Biochemist: What is the target, and where does the antibody sit?

Structural biologist: It is transcription elongation factor Spt4 from Schizosaccharomyces pombe. The modelled site spans helices and loops, mixing charged and hydrophobic side chains.

Biochemist: Here is the target sequence: MDKLNRTRSRACLICGIVLPHSVFANKGCPNDGVDDVETFTSPVFEGIMAMMSPTESWVARWQRIDTFTPGIYATRVQGVLNEDVVESLRRRGINYRPRNGTSWD

And the starting Fv, numbered sequentially along each chain: VH: EVQLVESGAEVKKPGSSVKVSCKASGDIFGIGRLSWVRQAPGQGLEWMGGIYPIIDKTNYAQKFQGRVTITADESTSTAYMELSSLRSEDTAVYYCARDAFKSPLLRNSEENEGVWGQGTTVTVSS VL: QSALTQPASVSGSLGQSVTISCTGSSSYIGEDNYVSWYQQHPGKAPNLMIYDNDRQSGVSNRFSGSKSGNTASLTISGLQAEDEADYYCSSRNEDKIRVFGGGTKLTVL

Predicted starting complex, target first:
């Protein structure tokens, strides 16, 4: 991995927050704590929006992110965690919903 | 109460291997990283490596690369550390410890706390 | 030697405050790194006291952590006899390699 990859933005597959690679690698996701970049984040995302006051935003309440850290979020993130990982996260209190737009029904 | 319980003390000869187990009580195994840290008599703490059980991914300190193997069994909430080619300077207390992490979305705060096992004394002597 | 540097010892009188420093490269102590502090009494396993600036459950508010530049600090106010112990800082780099400082022996006078 080179320095250019460390500065590129990625989106968390779990919560959709968009942050630099280095933040994910060093600190992990500020919402869910996962810190393995290749497993839990994607470099392919779209539909970014700013969430400045998540607890008071009707959009945040609709998307169940009103406890999330303020920041930049993607509405669509390419990638899905496999079933076994999803179940392990659910048992540990992390609610995973795919953000790739293929399971909206 | 969340606890990490390690296997009992071991006395080993040089050149052999030791395998220490670490069983988690409660629901603290699988989200974060479980690490192995050793402490030789009168010395400081030395990180050896760790495992992320839900993705079965390991990290090893370069000093131990090739001699240490860390595994986990999610179904029994037990991690294992095996150190091979033992030498007298491997005499130490071996701790398993859960790395702390931050997760506002994690409802069970016990998953955010770093907790340590009681330690396993491994003595390597001829 | 350790990638994190701590003083070998510090001392303070009952009721006073002490600060233990931990200095490392930007790979281990920078804006994006979390620094942990552990307390270890003789014969016992280490106990996590501070993760980043967060005290762990059951830890007295006399313990606080801070970070500025490439230095993290643990401050213990209102020193008590039971605070006499070894203290270690720890952090990790982007490759998830964790290191500990060499440890600081705190003596309460």
């Amino acid at each position: 991995m080179d320095k250019l990859n460390r500065t590129r933005s990625r989106a968390c597959l779990i919560c959709g927050i968009v942050l630099p690679h280095s933040v994910f690698a060093n600190k992990g996701c500020p919402n869910d704590g996962v810190d393995d970049v290749e497993t839990f984040t994607s470099p392919v995302f779209e539909g970014i929006m700013a969430m400045m006051s998540p607890t008071e935003s009707w959009v945040a309440r609709w998307q169940r992110i009103d406890t999330f850290t303020p920041g930049i979020y993607a509405t669509r993130v390419q990638g899905v965690l496999n079933e076994d990982v999803v179940e392990s996260l659910r048992r540990r209190g992390i609610n995973y919903r795919p953000r790739n737009g293929t399971s909206w029904d | 109460e969340v606890q990490l319980v390690e296997s009992g003390a071991e006395v080993k000869k040089p050149g052999s291997s030791v395998k220490v187990s670490c069983k988690a009580s409660g629901d603290i195994f699988g989200i974060g990283r479980l690490s192995w840290v050793r402490q030789a008599p009168g010395q400081g703490l030395e990180w050896m490596g760790g495992i992320y059980p839900i993705i079965d991914k390991t990290n090893y300190a370069q000093k131990f690369q090739g001699r240490v193997t860390i595994t986990a069994d999610e179904s029994t909430s037990t991690a294992y550390m095996e150190l091979s080619s033992l030498r007298s300077e491997d005499t130490a207390v071996y701790y398993c410890a859960r790395d702390a992490f931050k997760s506002p979305l994690l409802r069970n705060s016990e998953e955010n706390e770093g907790v340590w096992g009681q330690g396993t004394t491994v003595t390597v002597s001829s | 030697q350790s990638a994190l540097t701590q003083p070998a010892s510090v001392s303070g009188s009952l009721g006073q405050s002490v600060t233990i420093s931990c200095t490392g490269s930007s790979s281990y102590i920078g804006e994006d790194n979390y620094v942990s502090w552990y307390q270890q009494h003789p014969g016992k396993a280490p106990n996590l006291m501070i993760y980043d600036n967060d005290r762990q459950s059951g830890v007295s508010n006399r313990f606080s952590g801070s970070k500025s530049g490439n230095t993290a600090s643990l401050t213990i106010s209102g020193l008590q006899a039971e605070d006499e112990a070894d203290y270690y800082c720890s952090s990790r780099n982007e490759d998830k390699i964790r290191v500990f400082g060499g440890g600081t022996k705190l003596t309460v006078l």

Structural biologist: All the structures and outcomes here are computed predictions, not measurements.

Biochemist: What do light-chain R92→N and E94→H do in the first round?

Structural biologist: Together they are predicted to impair binding, so the start remains the working design. Light-chain R92 loses its salt bridge to target D35, and light-chain E94 its bridge to target R6. Losing those charge pairs probably hurts, though the edits' shares cannot be separated.

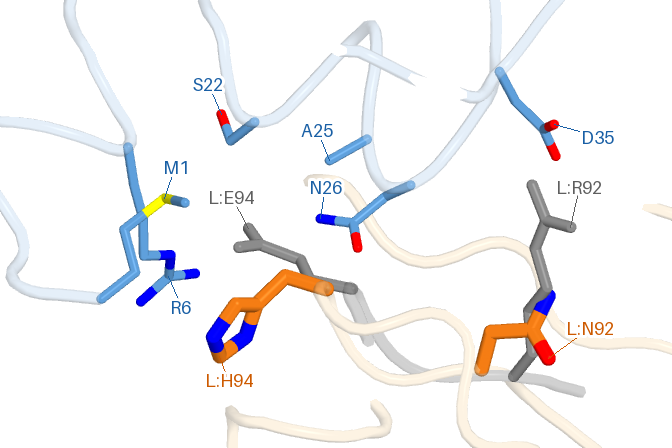
Light-chain R92→N and E94→H near target R6, N26 and D35, with old side chains gray, new ones orange and target residues blue. Dashes in these pictures mark polar contacts in a single prediction; the text counts only contacts that most of the models share.

Biochemist: And heavy-chain I54→W?

Structural biologist: The prediction is essentially unchanged, so isoleucine stays. This CDR-H2 residue rests against target S88, while tryptophan also reaches V34, F40, V85 and L89. Elsewhere, heavy-chain L105 loses a backbone hydrogen bond to target N31, perhaps offsetting the extra packing.

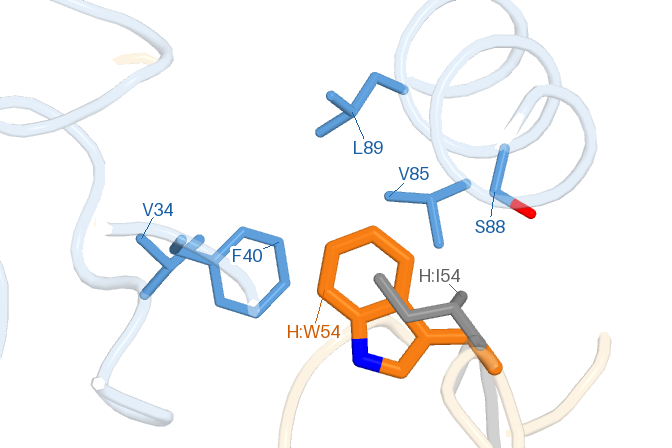
Heavy-chain I54→W beside target V34, F40, V85, S88 and L89.

Biochemist: What about light-chain R92→D?

Structural biologist: It comes out behind in the prediction and is dropped. The CDR-L3 arginine pairs with target D35, whereas aspartate finds no stable partner. Replacing a positive charge with a negative one near that acid is the likely problem.

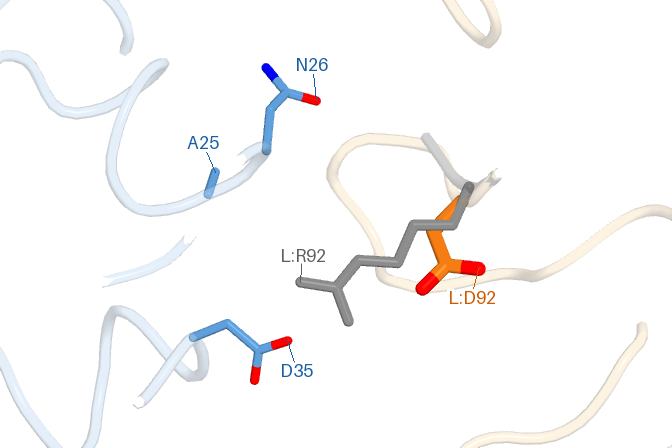
Light-chain R92→D with target A25, N26 and D35.

Biochemist: How do heavy-chain I55→V and light-chain N33→S fare?

Structural biologist: The pair is computed to be unfavorable, and neither is kept. Heavy-chain I55 lies against target D36, T39 and F40; the shorter valine retains only T39 and picks up N82. In CDR-L1, asparagine grazes target N26 and K27, and serine only K27. I suspect the lost isoleucine packing, but neither edit is isolated.

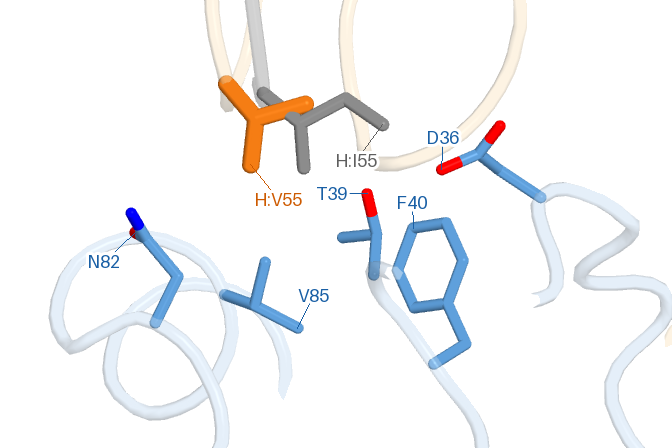
Heavy-chain I55→V among target D36, T39, F40 and N82.

Biochemist: And light-chain E31→D?

Structural biologist: It comes out level in the prediction and is left aside. Both residues hydrogen-bond to target K27 through their own backbone, which may explain why side-chain length matters little at this CDR-L1 position.

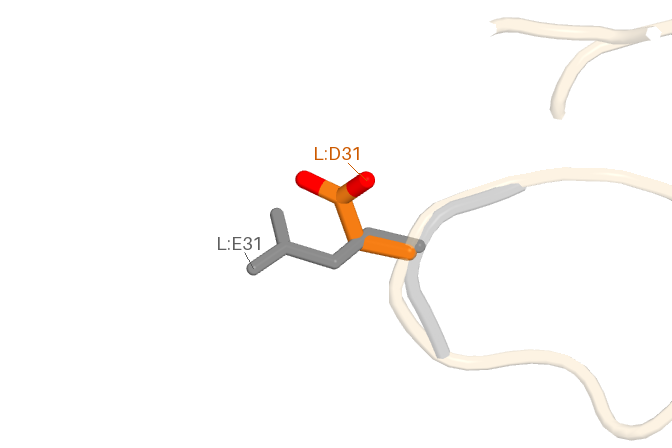
Light-chain E31→D, with no target residue close enough to draw.

Biochemist: What happens with heavy-chain K57→N?

Structural biologist: That edit is predicted to impair binding, so lysine stays. Its packing and salt bridge with target D36 give way to a hydrogen bond. A neutral amide seems a poor substitute for a positive charge beside this acidic loop.

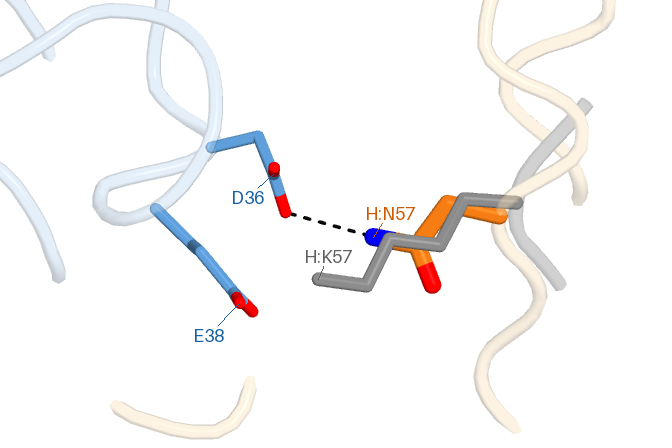
Heavy-chain K57→N near target D36 and E38.

Biochemist: And heavy-chain P104→A?

Structural biologist: It comes out ahead in the prediction and enters the working design. The CDR-H3 proline simply leans on target N31, while alanine makes backbone-to-backbone hydrogen bonds with target P30 and N31. Proline lacks an amide hydrogen and restricts the backbone, so replacing it plausibly lets the loops pair.

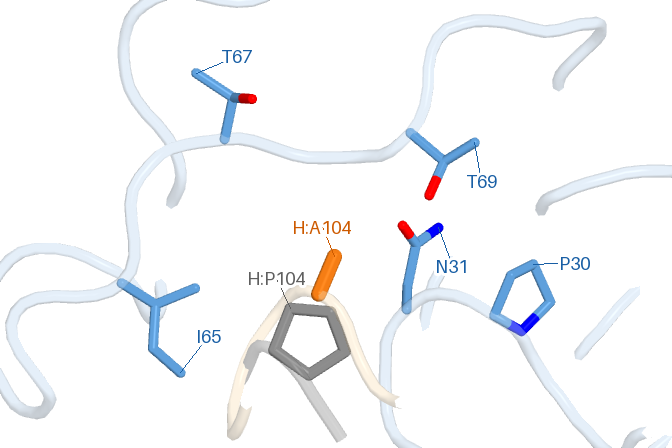
Heavy-chain P104→A beside target P30 and N31.

Biochemist: What do light-chain Y34→I and R92→K do?

Structural biologist: They are computed to be about neutral, and neither is adopted. In CDR-L1, isoleucine contacts target K27 as tyrosine does. Lysine preserves the salt bridge to target D35 but loses the hydrogen bonds that arginine now makes to the target's A25 and N26 backbone. Charge may be the main requirement there.

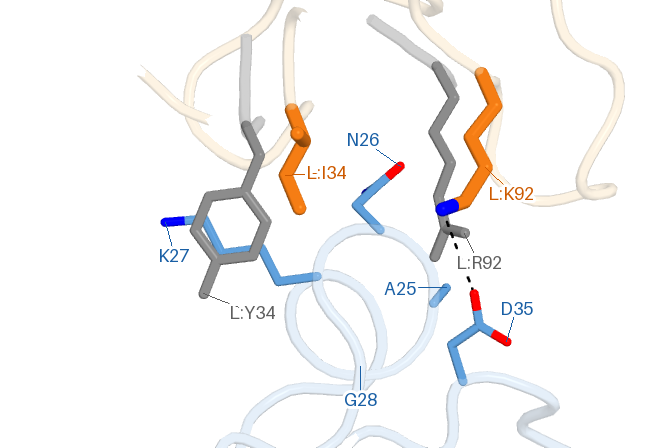
Light-chain Y34→I and R92→K with target A25, N26, K27 and D35.

Biochemist: And heavy-chain F29→L with light-chain R92→K?

Structural biologist: The prediction hardly moves, so the working design stands. Either CDR-H1 residue only brushes target R92. The light-chain lysine again pairs with target D35, consistent with a need for positive charge.

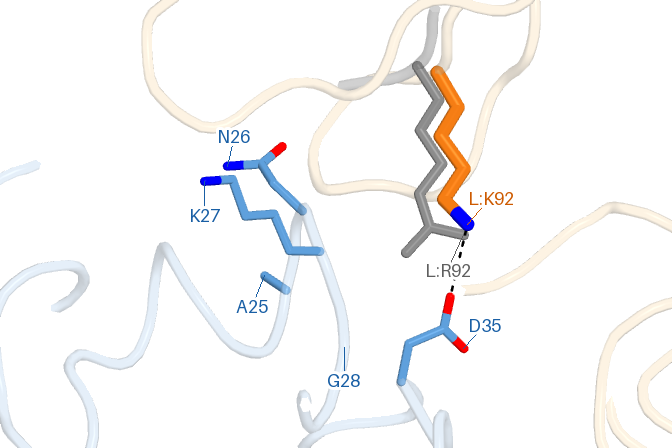
Light-chain R92→K near target A25, N26 and D35.

Biochemist: How about heavy-chain F101→V with light-chain Y34→I?

Structural biologist: This round comes out slightly ahead in the prediction, and both edits are carried forward. The smaller residues keep the same partners: target G33 for the CDR-H3 valine, and target K27 for the isoleucine. Elsewhere, CDR-H1 gains contacts with target R91 and R92. The local contacts don't explain the gain, and neither edit can take sole credit.

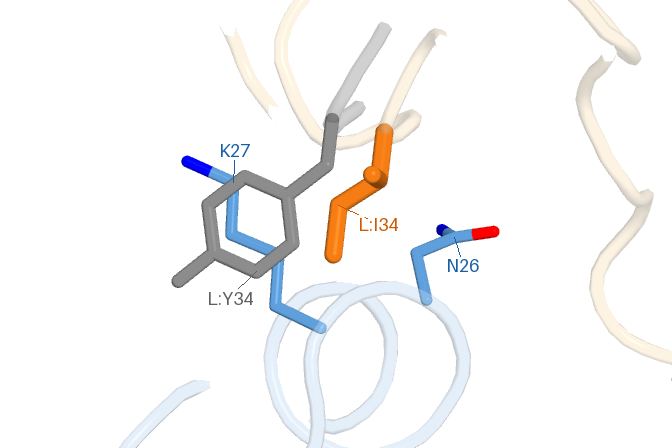
Light-chain Y34→I beside target N26 and K27.

Biochemist: And heavy-chain E111→Y?

Structural biologist: Predicted binding is much the same, so glutamate stays. Neither residue holds a lasting contact with the target from this CDR-H3 position, which probably explains the indifference.

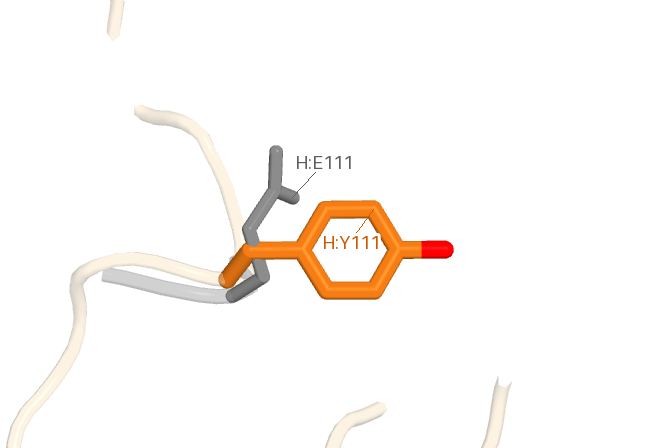
Heavy-chain E111→Y, with no target residue near enough to show.

Biochemist: What about heavy-chain K57→Y and V101→Q?

Structural biologist: They are computed to be unfavorable and are discarded. The lysine by now bridges to target D36 and E38, while tyrosine makes no persistent contact. Glutamine only skims target G33, where valine sits snugly. The lost charge echoes the earlier asparagine edit, although both changes may contribute.

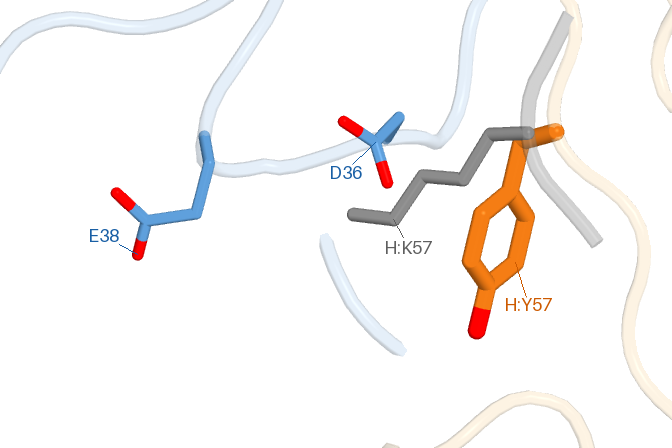
Heavy-chain K57→Y with target D36 and E38.

Biochemist: And heavy-chain Y52→L?

Structural biologist: It is predicted to improve binding slightly and joins the working design. The CDR-H2 tyrosine touches and hydrogen-bonds to target D35, whereas leucine scarcely reaches D35 or D36. However, heavy-chain R33 gains a salt bridge to target D35, and heavy-chain E74 one to target R91, while heavy-chain K57 loses target E38. Removing the ring may give the arginine access to the acid.

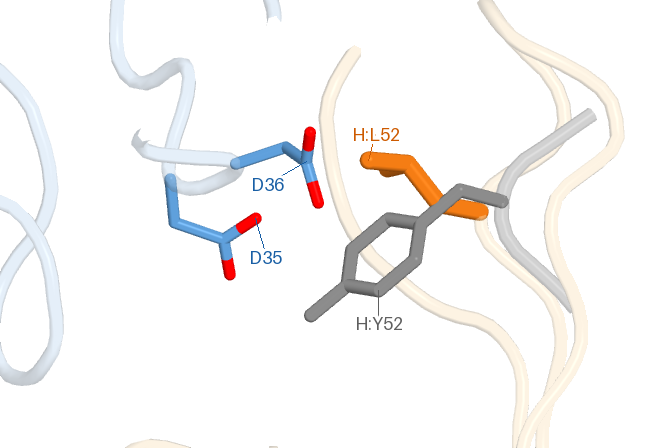
Heavy-chain Y52→L near target D35 and D36.

Biochemist: What does heavy-chain P53→E do?

Structural biologist: It ties in the prediction and is not retained. The CDR-H2 proline hardly meets target R92, while glutamate forms a salt bridge with it. Heavy-chain E74 loses its own bridge to that arginine, so this looks like an exchange of partners.

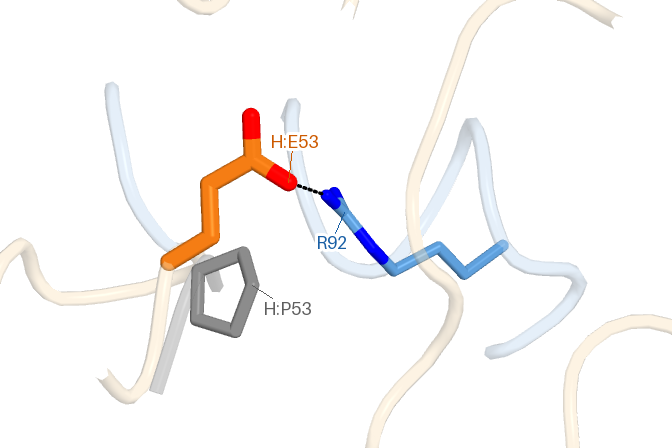
Heavy-chain P53→E beside target R92.

Biochemist: And heavy-chain I54→L?

Structural biologist: The computed outcome is about even, so isoleucine remains. It now packs against target F40 and R92; leucine adds S88 and L89, with a backbone hydrogen bond to S88. As with tryptophan, wider contact brings no clear benefit.

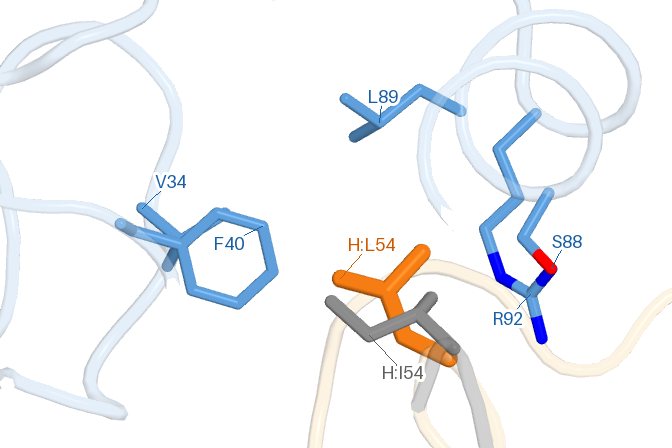
Heavy-chain I54→L among target F40, S88, L89 and R92.

Biochemist: Which design is best overall?

Structural biologist: The one carrying heavy-chain Y52→L, F101→V and P104→A with light-chain Y34→I. It comes out far ahead of the start in the prediction, with a confidently modelled interface.

Its sequence is: VH: EVQLVESGAEVKKPGSSVKVSCKASGDIFGIGRLSWVRQAPGQGLEWMGGILPIIDKTNYAQKFQGRVTITADESTSTAYMELSSLRSEDTAVYYCARDAVKSALLRNSEENEGVWGQGTTVTVSS VL: QSALTQPASVSGSLGQSVTISCTGSSSYIGEDNIVSWYQQHPGKAPNLMIYDNDRQSGVSNRFSGSKSGNTASLTISGLQAEDEADYYCSSRNEDKIRVFGGGTKLTVL

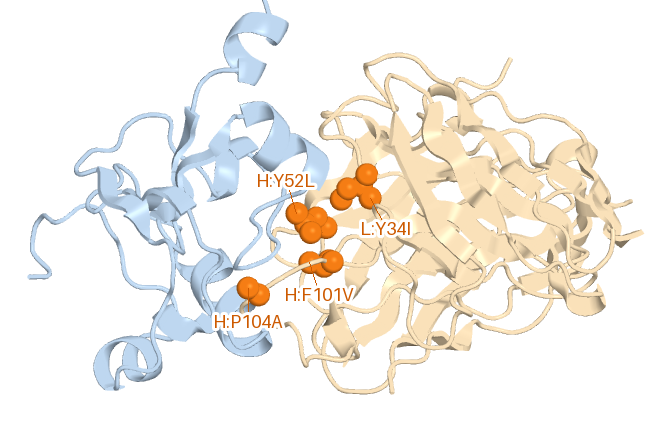
The whole final complex, with the target pale blue, the binder pale orange and side chains that differ from the start as orange spheres.

Biochemist: So what does this target want from a binder?

Structural biologist: The predictions favor positive charges facing its acidic loop: light-chain R92 and heavy-chain R33 at target D35, and heavy-chain K57 at target D36. Lysine appears acceptable at light-chain 92. They also favor a CDR-H3 backbone free to pair with target P30 and N31, using alanine at heavy-chain 104.

Hydrophobic packing surrounds these contacts, with heavy-chain I55 against target T39 and F40, and heavy-chain L105 against target F68. Smaller aliphatic residues are slightly favored over aromatics at heavy-chain 52 and, as a pair, at heavy-chain 101 and light-chain 34.

The predictions argue against removing the positive charge at light-chain 92 or heavy-chain 57, restoring proline at heavy-chain 104 and, less certainly, shortening heavy-chain I55. Extra bulk at heavy-chain 54, or a salt bridge that merely replaces another, offers no computed advantage.